Q: What surface of the target does this binder cover?

A: A patch of largely hydrophobic strands, bordered by loops and a helix, on a putative nucleic-acid-binding protein from Saliniramus that contains a Zn-ribbon. All structures and outcomes here are computed predictions, untested by experiment.

Q: The target sequence is: MGTAKDLYREGCRKGELRLFKCSECGALEAFARDFCPRCGAPDPSTVRAGGRGVVAAITVAHIAPDPQYRARVPYGICLVDLEEGVRVMGNCSPGIAVGDHVELSFAERGEAYLLQFTATGDEDR

The starting design, a 66-residue minibinder, is: SNEYKESVQAARELLKRLAKKGRNREDLKDIELMFDFLKYQFPEEEEEIEEEFEEVLEEFEELLNQ

Folding the sequences together gives this model.
């Protein structure tokens, strides 16, 4: 588990989201686990996520009245189904809606390692 | 830093919306996913995030039993 957190943070620093693929059954997960939750096999391989997906759920986080929080835009929380079939969580602008196509970027704020999603479909309007 | 608290509040609001829409237990998987990511995103706050998760689970179970 500590190794999984280290891999996530190292990936964010390098601009990549690391997914874990079971070597036996092919199950793909956002979190490294000691054993595959589907078949129990150890030692998953890593796959670099492409970063594109579709918003599955969203909630608009509070816009805090404190000005220091307003400088931290955008301020929504979304669940995104990546093209790889893996669901992940990140921040998004408040204008993003369920079903929107998004792509991943990264932010490191002090001790926080954040995933951020921005719309890719606005060119079609 | 208290940024994780805004994310926890967002998870609670999502829970309330799911409960109003005739929730199912698969929605719990999304809440668990959110808290797993929060622990990765805010590593110094892991214990506090776990305590918040336990409270959210209790709240969700109460809504399911109504």
């Amino acid at each position: 588990m500590g190794t999984a957190k280290d891999l996530y943070r190292e990936g964010c620093r390098k601009g990549e989201l690391r997914l874990f693929k079971c070597s036996e059954c092919g199950a793909l997960e956002a979190f490294a686990r000691d054993f595959c939750p589907r078949c129990g096999a150890p030692d998953p391989s890593t796959v670099r996520a492409g970063g594109r997906g579709v918003v599955a759920a969203i909630t608009v986080a509070h816009i805090a009245p404190d000005p220091q929080y307003r400088a931290r835009v955008p301020y929504g929380i979304c669940l995104v189904d990546l093209e790889e079939g893996v669901r992940v969580m990140g921040n998004c602008s408040p204008g993003i809606a369920v079903g929107d196509h998004v792509e991943l970027s990264f932010a490191e704020r002090g001790e926080a390692y954040l995933l951020q999603f921005t719309a890719t479909g606005d060119e079609d309007r | 830093s208290n940024e994780y608290k805004e994310s926890v509040q967002a998870a609670r609001e999502l829970l309330k919306r799911l409960a109003k829409k005739g929730r199912n237990r698969e929605d719990l998987k999304d809440i668990e996913l959110m808290f797993d990511f929060l622990k990765y995103q805010f590593p110094e706050e892991e214990e506090e995030i776990e305590e918040e998760f336990e409270e959210v689970l209790e709240e969700f179970e109460e809504l399911l039993n109504q």

The first round makes R17M, D30S and L38D. Binder Arg17 hydrogen-bonds to target Thr59, Asp30 meets target Leu79 and pairs with Arg87, and Leu38 rests on target Met89. How do these changes rate for binding?

A: Very harmful, most likely, so the start remains the current lead. No reliable bound arrangement emerges. Losing polar contacts while putting a charge beside methionine could explain that.

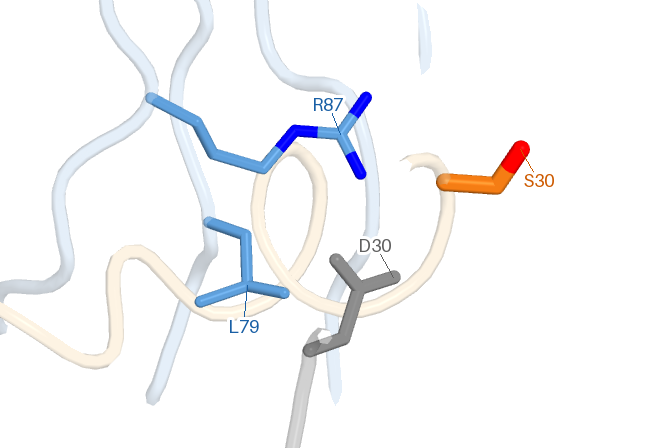
D30S overlaid on the earlier design's pose near target Leu79 and Arg87, with the old side chain gray, the new orange and target residues blue. Here and below, any dashes link polar atoms that lie close in one sampled model; some don't hold up in repeat predictions, and the text doesn't count them.

Q: Binder Glu6 grazes target Tyr75, and Leu33 lies against target Phe31 and Arg87. Do E6W and L33E make a weaker binder?

A: Yes, weaker in the prediction, and both are dropped. Trp6 spreads over target residues including Pro65, Tyr69 and Tyr75, but Glu33 only brushes Phe31. Losing leucine's hydrophobic contact may outweigh the gain.

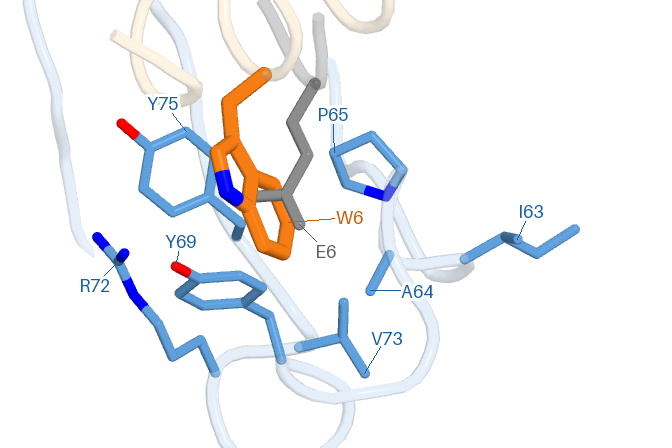
E6W with target Pro65, Tyr69, Arg72 and Tyr75.

Q: Binder Ser7 and Glu13 skim target Ile77 and Thr59 respectively, while Phe37 sits among target Phe31, Met89 and Leu115. Briefly, how do S7Y, E13L and F37Y change binding?

A: They greatly boost predicted binding, and this becomes the current lead. Tyr7 covers target Ile77 and Leu114 and hydrogen-bonds to Asn91 and Arg109. Leu13 reaches target Ala61, and Tyr37 bonds to the backbone of target Leu115. Tyrosine plausibly suits greasy sites with polar edges, though no change can be credited alone.

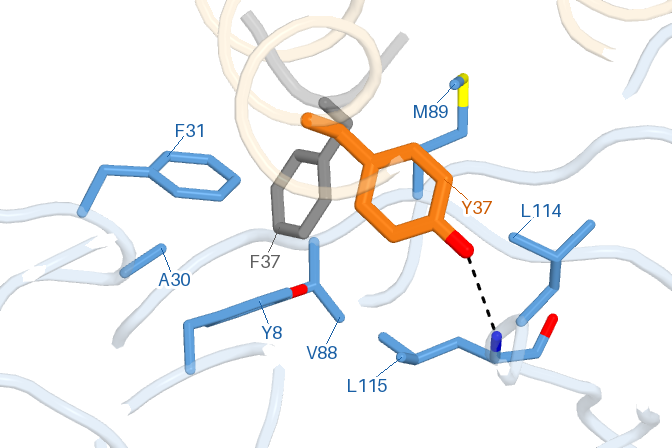
F37Y with target Tyr8, Phe31, Met89 and Leu115.

Q: Binder Gln9 touches target Pro65 and bonds to the Ile63 backbone. Binder Tyr40 nestles against target Tyr8, Phe20 and Phe31 and bonds to the Ala32 backbone. How do Q9A and Y40F rate?

A: Harmful, most likely, so neither stays. Phe40 keeps the ring contacts without the hydrogen bond, and Ala9 has no lasting partner. One or both bonds to the backbone probably matter.

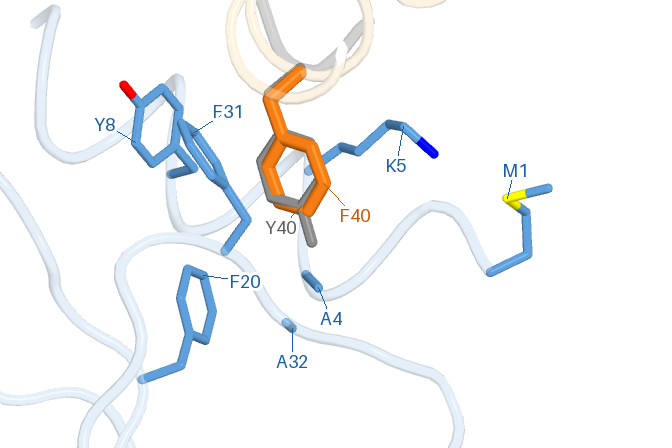
Y40F with target Tyr8, Phe20, Phe31 and Ala32.

Q: Binder Asn2 makes no consistent contact, and Arg17 bonds to target Thr59. Do N2G and R17K weaken binding?

A: No, it is predicted to strengthen, and both join the current lead. Gly2 stays unengaged, while Lys17 bonds to the backbone of target Ile58. The shorter lysine may fit better, or glycine may relax the chain's end.

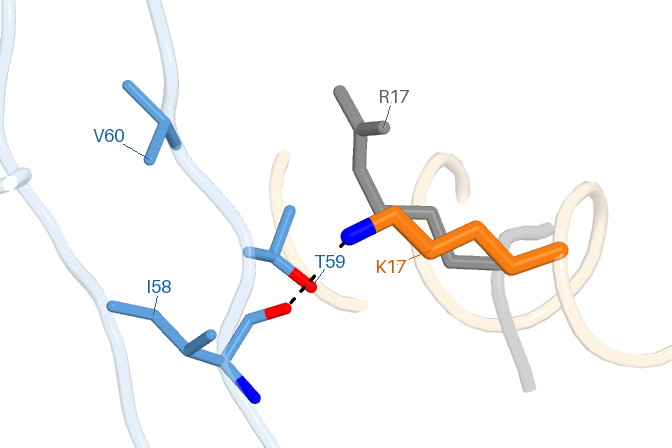
R17K with target Ile58, Thr59 and Val60.

Q: Binder Tyr7 lies on target Ile77, Met89 and Asn91, Tyr40 in the target's aromatic pocket, and Phe42 on target Leu114. What do Y7L, Y40V and F42H do?

A: They severely erode predicted binding and are discarded. The complex no longer models convincingly, perhaps because smaller side chains cannot fill the two tyrosine sites.

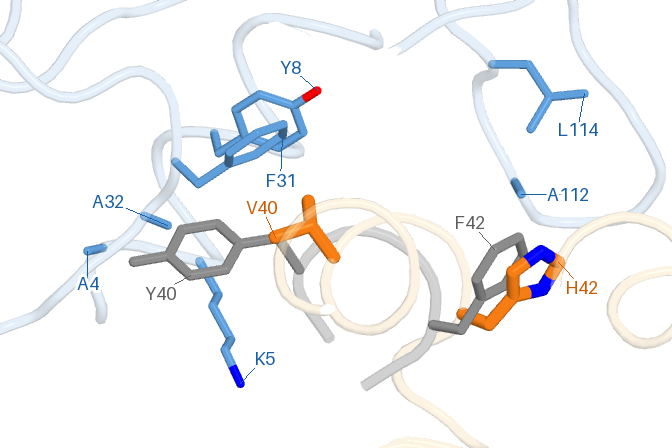
Y40V and F42H with target Tyr8, Phe31 and Leu114.

Q: Binder Gln9 touches target Pro65, Asp27 has no regular partner, and Gln41 meets target Tyr8 and Leu114 while bonding to the Tyr113 backbone. Rate Q9Y, D27V and Q41L.

A: Neutral, most likely, so the current lead stands. Tyr9 still touches Pro65, and Val27 stays free. Leu41 keeps Leu114, and its backbone bonds to target Arg109, possibly offsetting the lost Tyr113 bond.

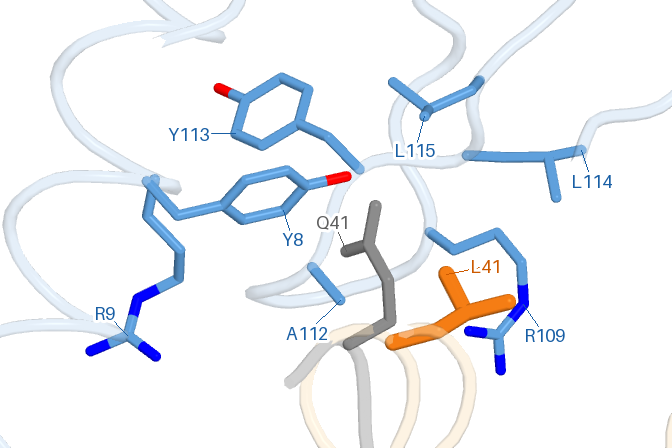
Q41L with target Tyr8, Arg109, Tyr113 and Leu114.

Q: Binder Gln41 and Phe42 both lean on target Leu114. Does Q41L with F42Y give a weaker binder?

A: Yes, weaker as modelled, and the pair is dropped. Leu41 lacks the bond to target Tyr113, and Tyr42 shifts to target Ala112. Binder Tyr37 also loses its hydrogen bond, suggesting that the disturbance spreads.

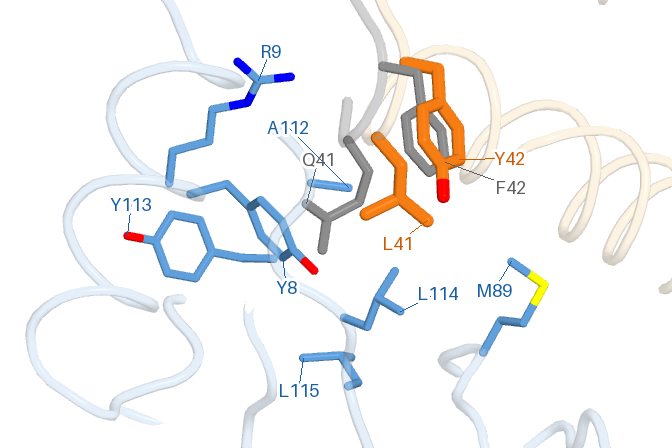
Q41L and F42Y with target Ala112, Tyr113 and Leu114.

Q: In the binder's second helix, Asp27 is unengaged and Leu33 now contacts target Arg87 and Val88. How do D27V and L33I change binding?

A: They leave predicted binding about as is and are not kept. Ile33 meets the same residues and Val27 gains none, so a similar hydrophobic side chain seems acceptable at 33.

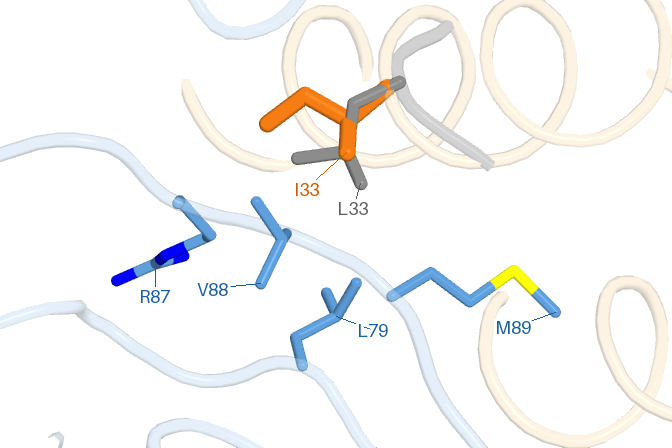
L33I with target Arg87 and Val88.

Q: Binder Glu6 forms salt bridges with target Arg72 and Arg109, Ala10 sits on target Thr59 and Ile77, and Lys39 grazes target Lys5. How do E6D, A10D and K39E rate?

A: Harmful, most likely, and none is kept. The shorter Asp6 loses both bridges and lies near target Asp66, which probably repels it. Asp10 bonds to target Tyr75 but brings charge against hydrophobic Ile77, another possible cost. Glu39 remains marginal.

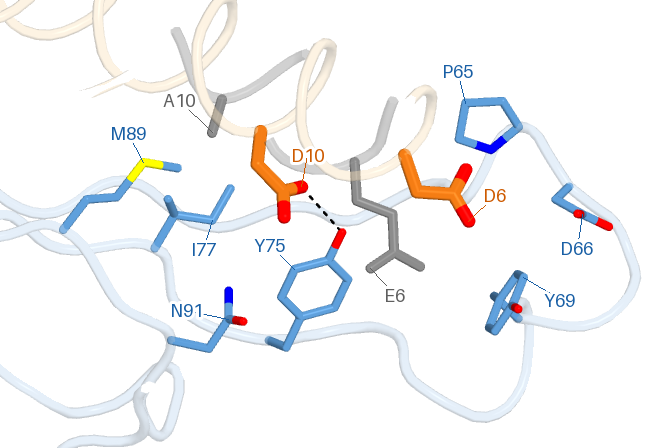
E6D and A10D with target Asp66, Tyr75 and Ile77.

Q: Binder Glu3 bonds to target Tyr69, Leu13 covers target Thr59 and Ala61, and Tyr40 fills its pocket beside target Lys5. Do E3I, L13Y and Y40R weaken binding?

A: Yes, it is predicted to be much weaker, so the current lead holds. Ile3 touches Tyr69 without bonding, and Tyr13 keeps only Thr59. Arg40 loses the bond to target Ala32 and puts positive charge near that lysine, a likely mismatch.

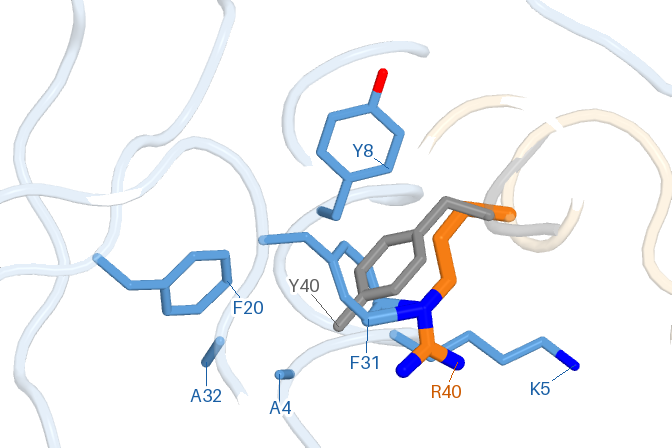
Y40R with target Lys5, Tyr8, Phe31 and Ala32.

Q: Binder Leu33 meets target Arg87 and Val88, Leu38 hardly reaches target Met89, and Glu46 pairs with target Lys5. What do L33I, L38F and E46L do?

A: They sharply erode computed binding and are set aside. Ile33 keeps its partners and Phe38 presses on Met89, but Leu46 loses the salt bridge. Since L33I is tolerated alongside D27V, the missing bridge or crowding by Phe38 is the likelier cause.

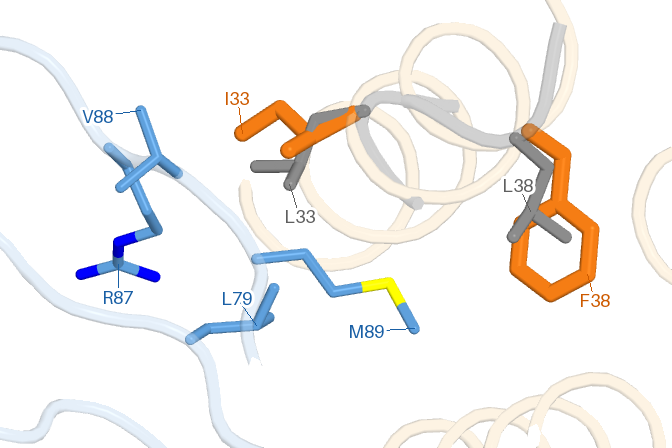
L33I and L38F with target Arg87, Val88 and Met89.

Q: Binder Lys5 touches target Pro65, Leu33 adjoins target Arg87, and Tyr37 bonds to target Leu115. Rate K5E, L33K and Y37F.

A: Very harmful, most likely, and all are dropped. With no dependable complex, the reasons are tentative: Lys33 would face a positive arginine, and Phe37 lacks the bonding hydroxyl.

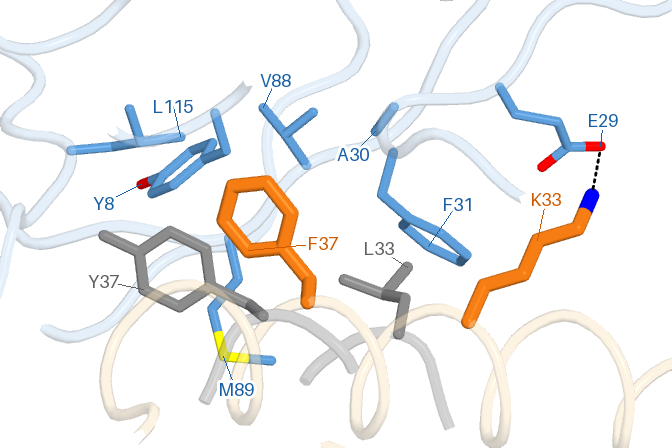
Y37F and L33K with target Phe31, Val88, Met89 and Leu115.

Q: Binder Glu3 bonds to target Tyr69, Leu33 rests on target Arg87 and Val88, and Tyr40 bonds to target Ala32. Do E3L, L33R and Y40W make a weaker binder?

A: Yes, far weaker by prediction, so none carries forward. Leu3 touches target Tyr69 and Arg109, and Trp40 occupies the pocket, but both hydrogen bonds vanish. Arg33 sits beside target Arg87, probably adding repulsion.

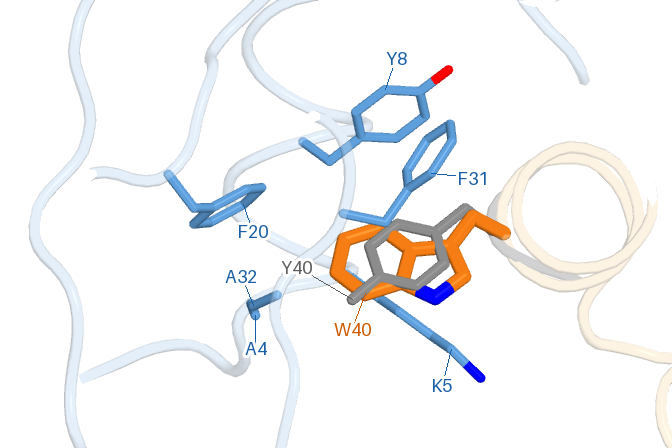
Y40W with target Tyr8, Phe20, Phe31 and Ala32.

Q: Binder Gln9 lies against target Pro65, while Glu45, in a binder loop, has no stable contact. How do Q9Y and E45D change binding?

A: They erode it in the prediction, and the current lead stays. Tyr9 keeps Pro65, and Asp45 remains free. Binder Glu6 loses its bridge to target Arg109, but contacts at the changed positions do not explain the decline.

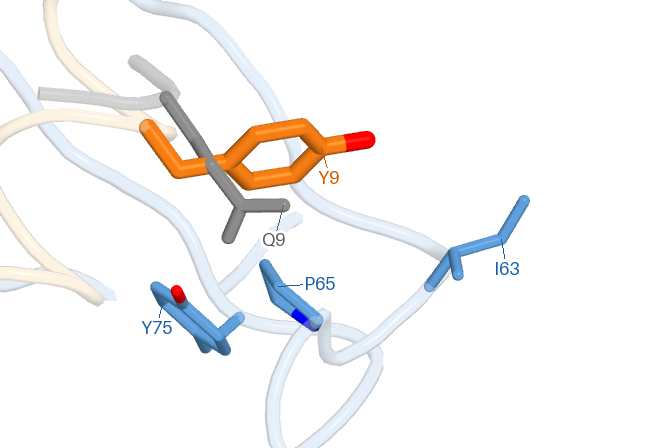
Q9Y with target Ile63, Pro65 and Tyr75.

Q: Binder Gln41 bonds to target Tyr113, and Leu57, in the binder's third helix, has no persistent target partner. How do Q41L and L57M rate?

A: Harmful, most likely, so neither stays. Met57 gains no contact, and Leu41 touches target Tyr8 and Leu114 without bonding. Binder Tyr37 again loses its hydrogen bond. Leucine at 41 may be costly unless another bond compensates, as in its neutral round.

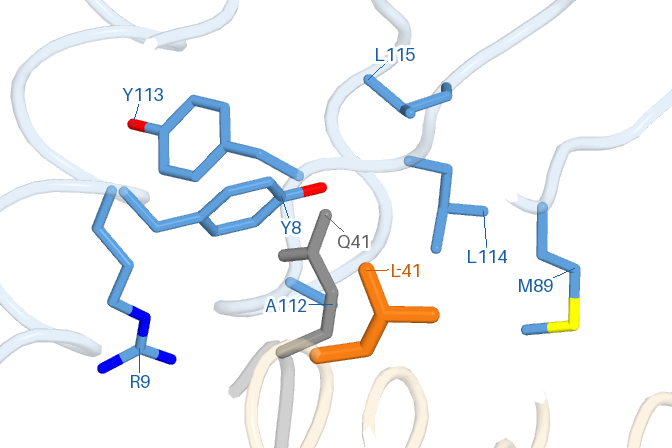
Q41L with target Tyr8, Tyr113, Leu114 and Leu115.

Q: Which design is best overall?

A: The one carrying N2G, S7Y, E13L, R17K and F37Y, predicted to bind far better than the start, with a confidently modelled interface: SGEYKEYVQAARLLLKKLAKKGRNREDLKDIELMFDYLKYQFPEEEEEIEEEFEEVLEEFEELLNQ

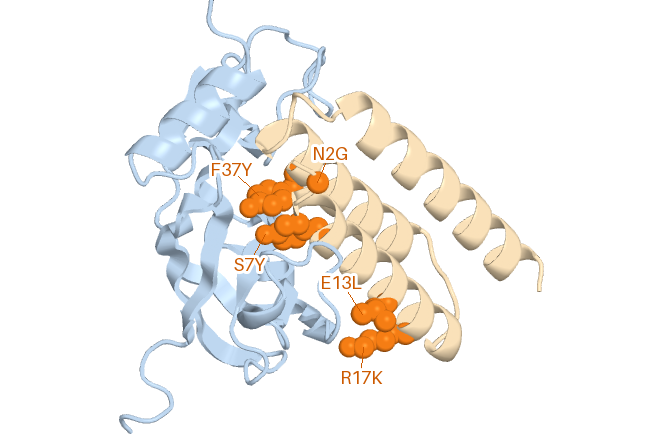
The whole final complex, with the target pale blue, the binder pale orange and side chains that differ from the start as orange spheres.

Q: What does this target want from a binder?

A: The predictions favor two helices that combine hydrophobic packing with hydrogen bonds, often to the target's backbone. Binder positions 7, 37 and 40 appear to carry the interface as tyrosines, with rings packed and bonds reaching target Asn91, Leu115 and Ala32 respectively.

Around them, the favored binder has small Ala10, hydrophobic Leu13 and Met34, leucine or isoleucine at 33, and Lys17 and Gln41 for further bonds to the backbone. Its acidic residues meet the target's positive ones: Glu6 with Arg72 and Arg109, Asp30 with Arg87, and Glu46 with Lys5.

The predictions disfavor designs that put charge at binder positions 10, 33, 38 or 40, replace those tyrosines or break those salt bridges. Because every round combines changes, each preference for a single position remains an inference.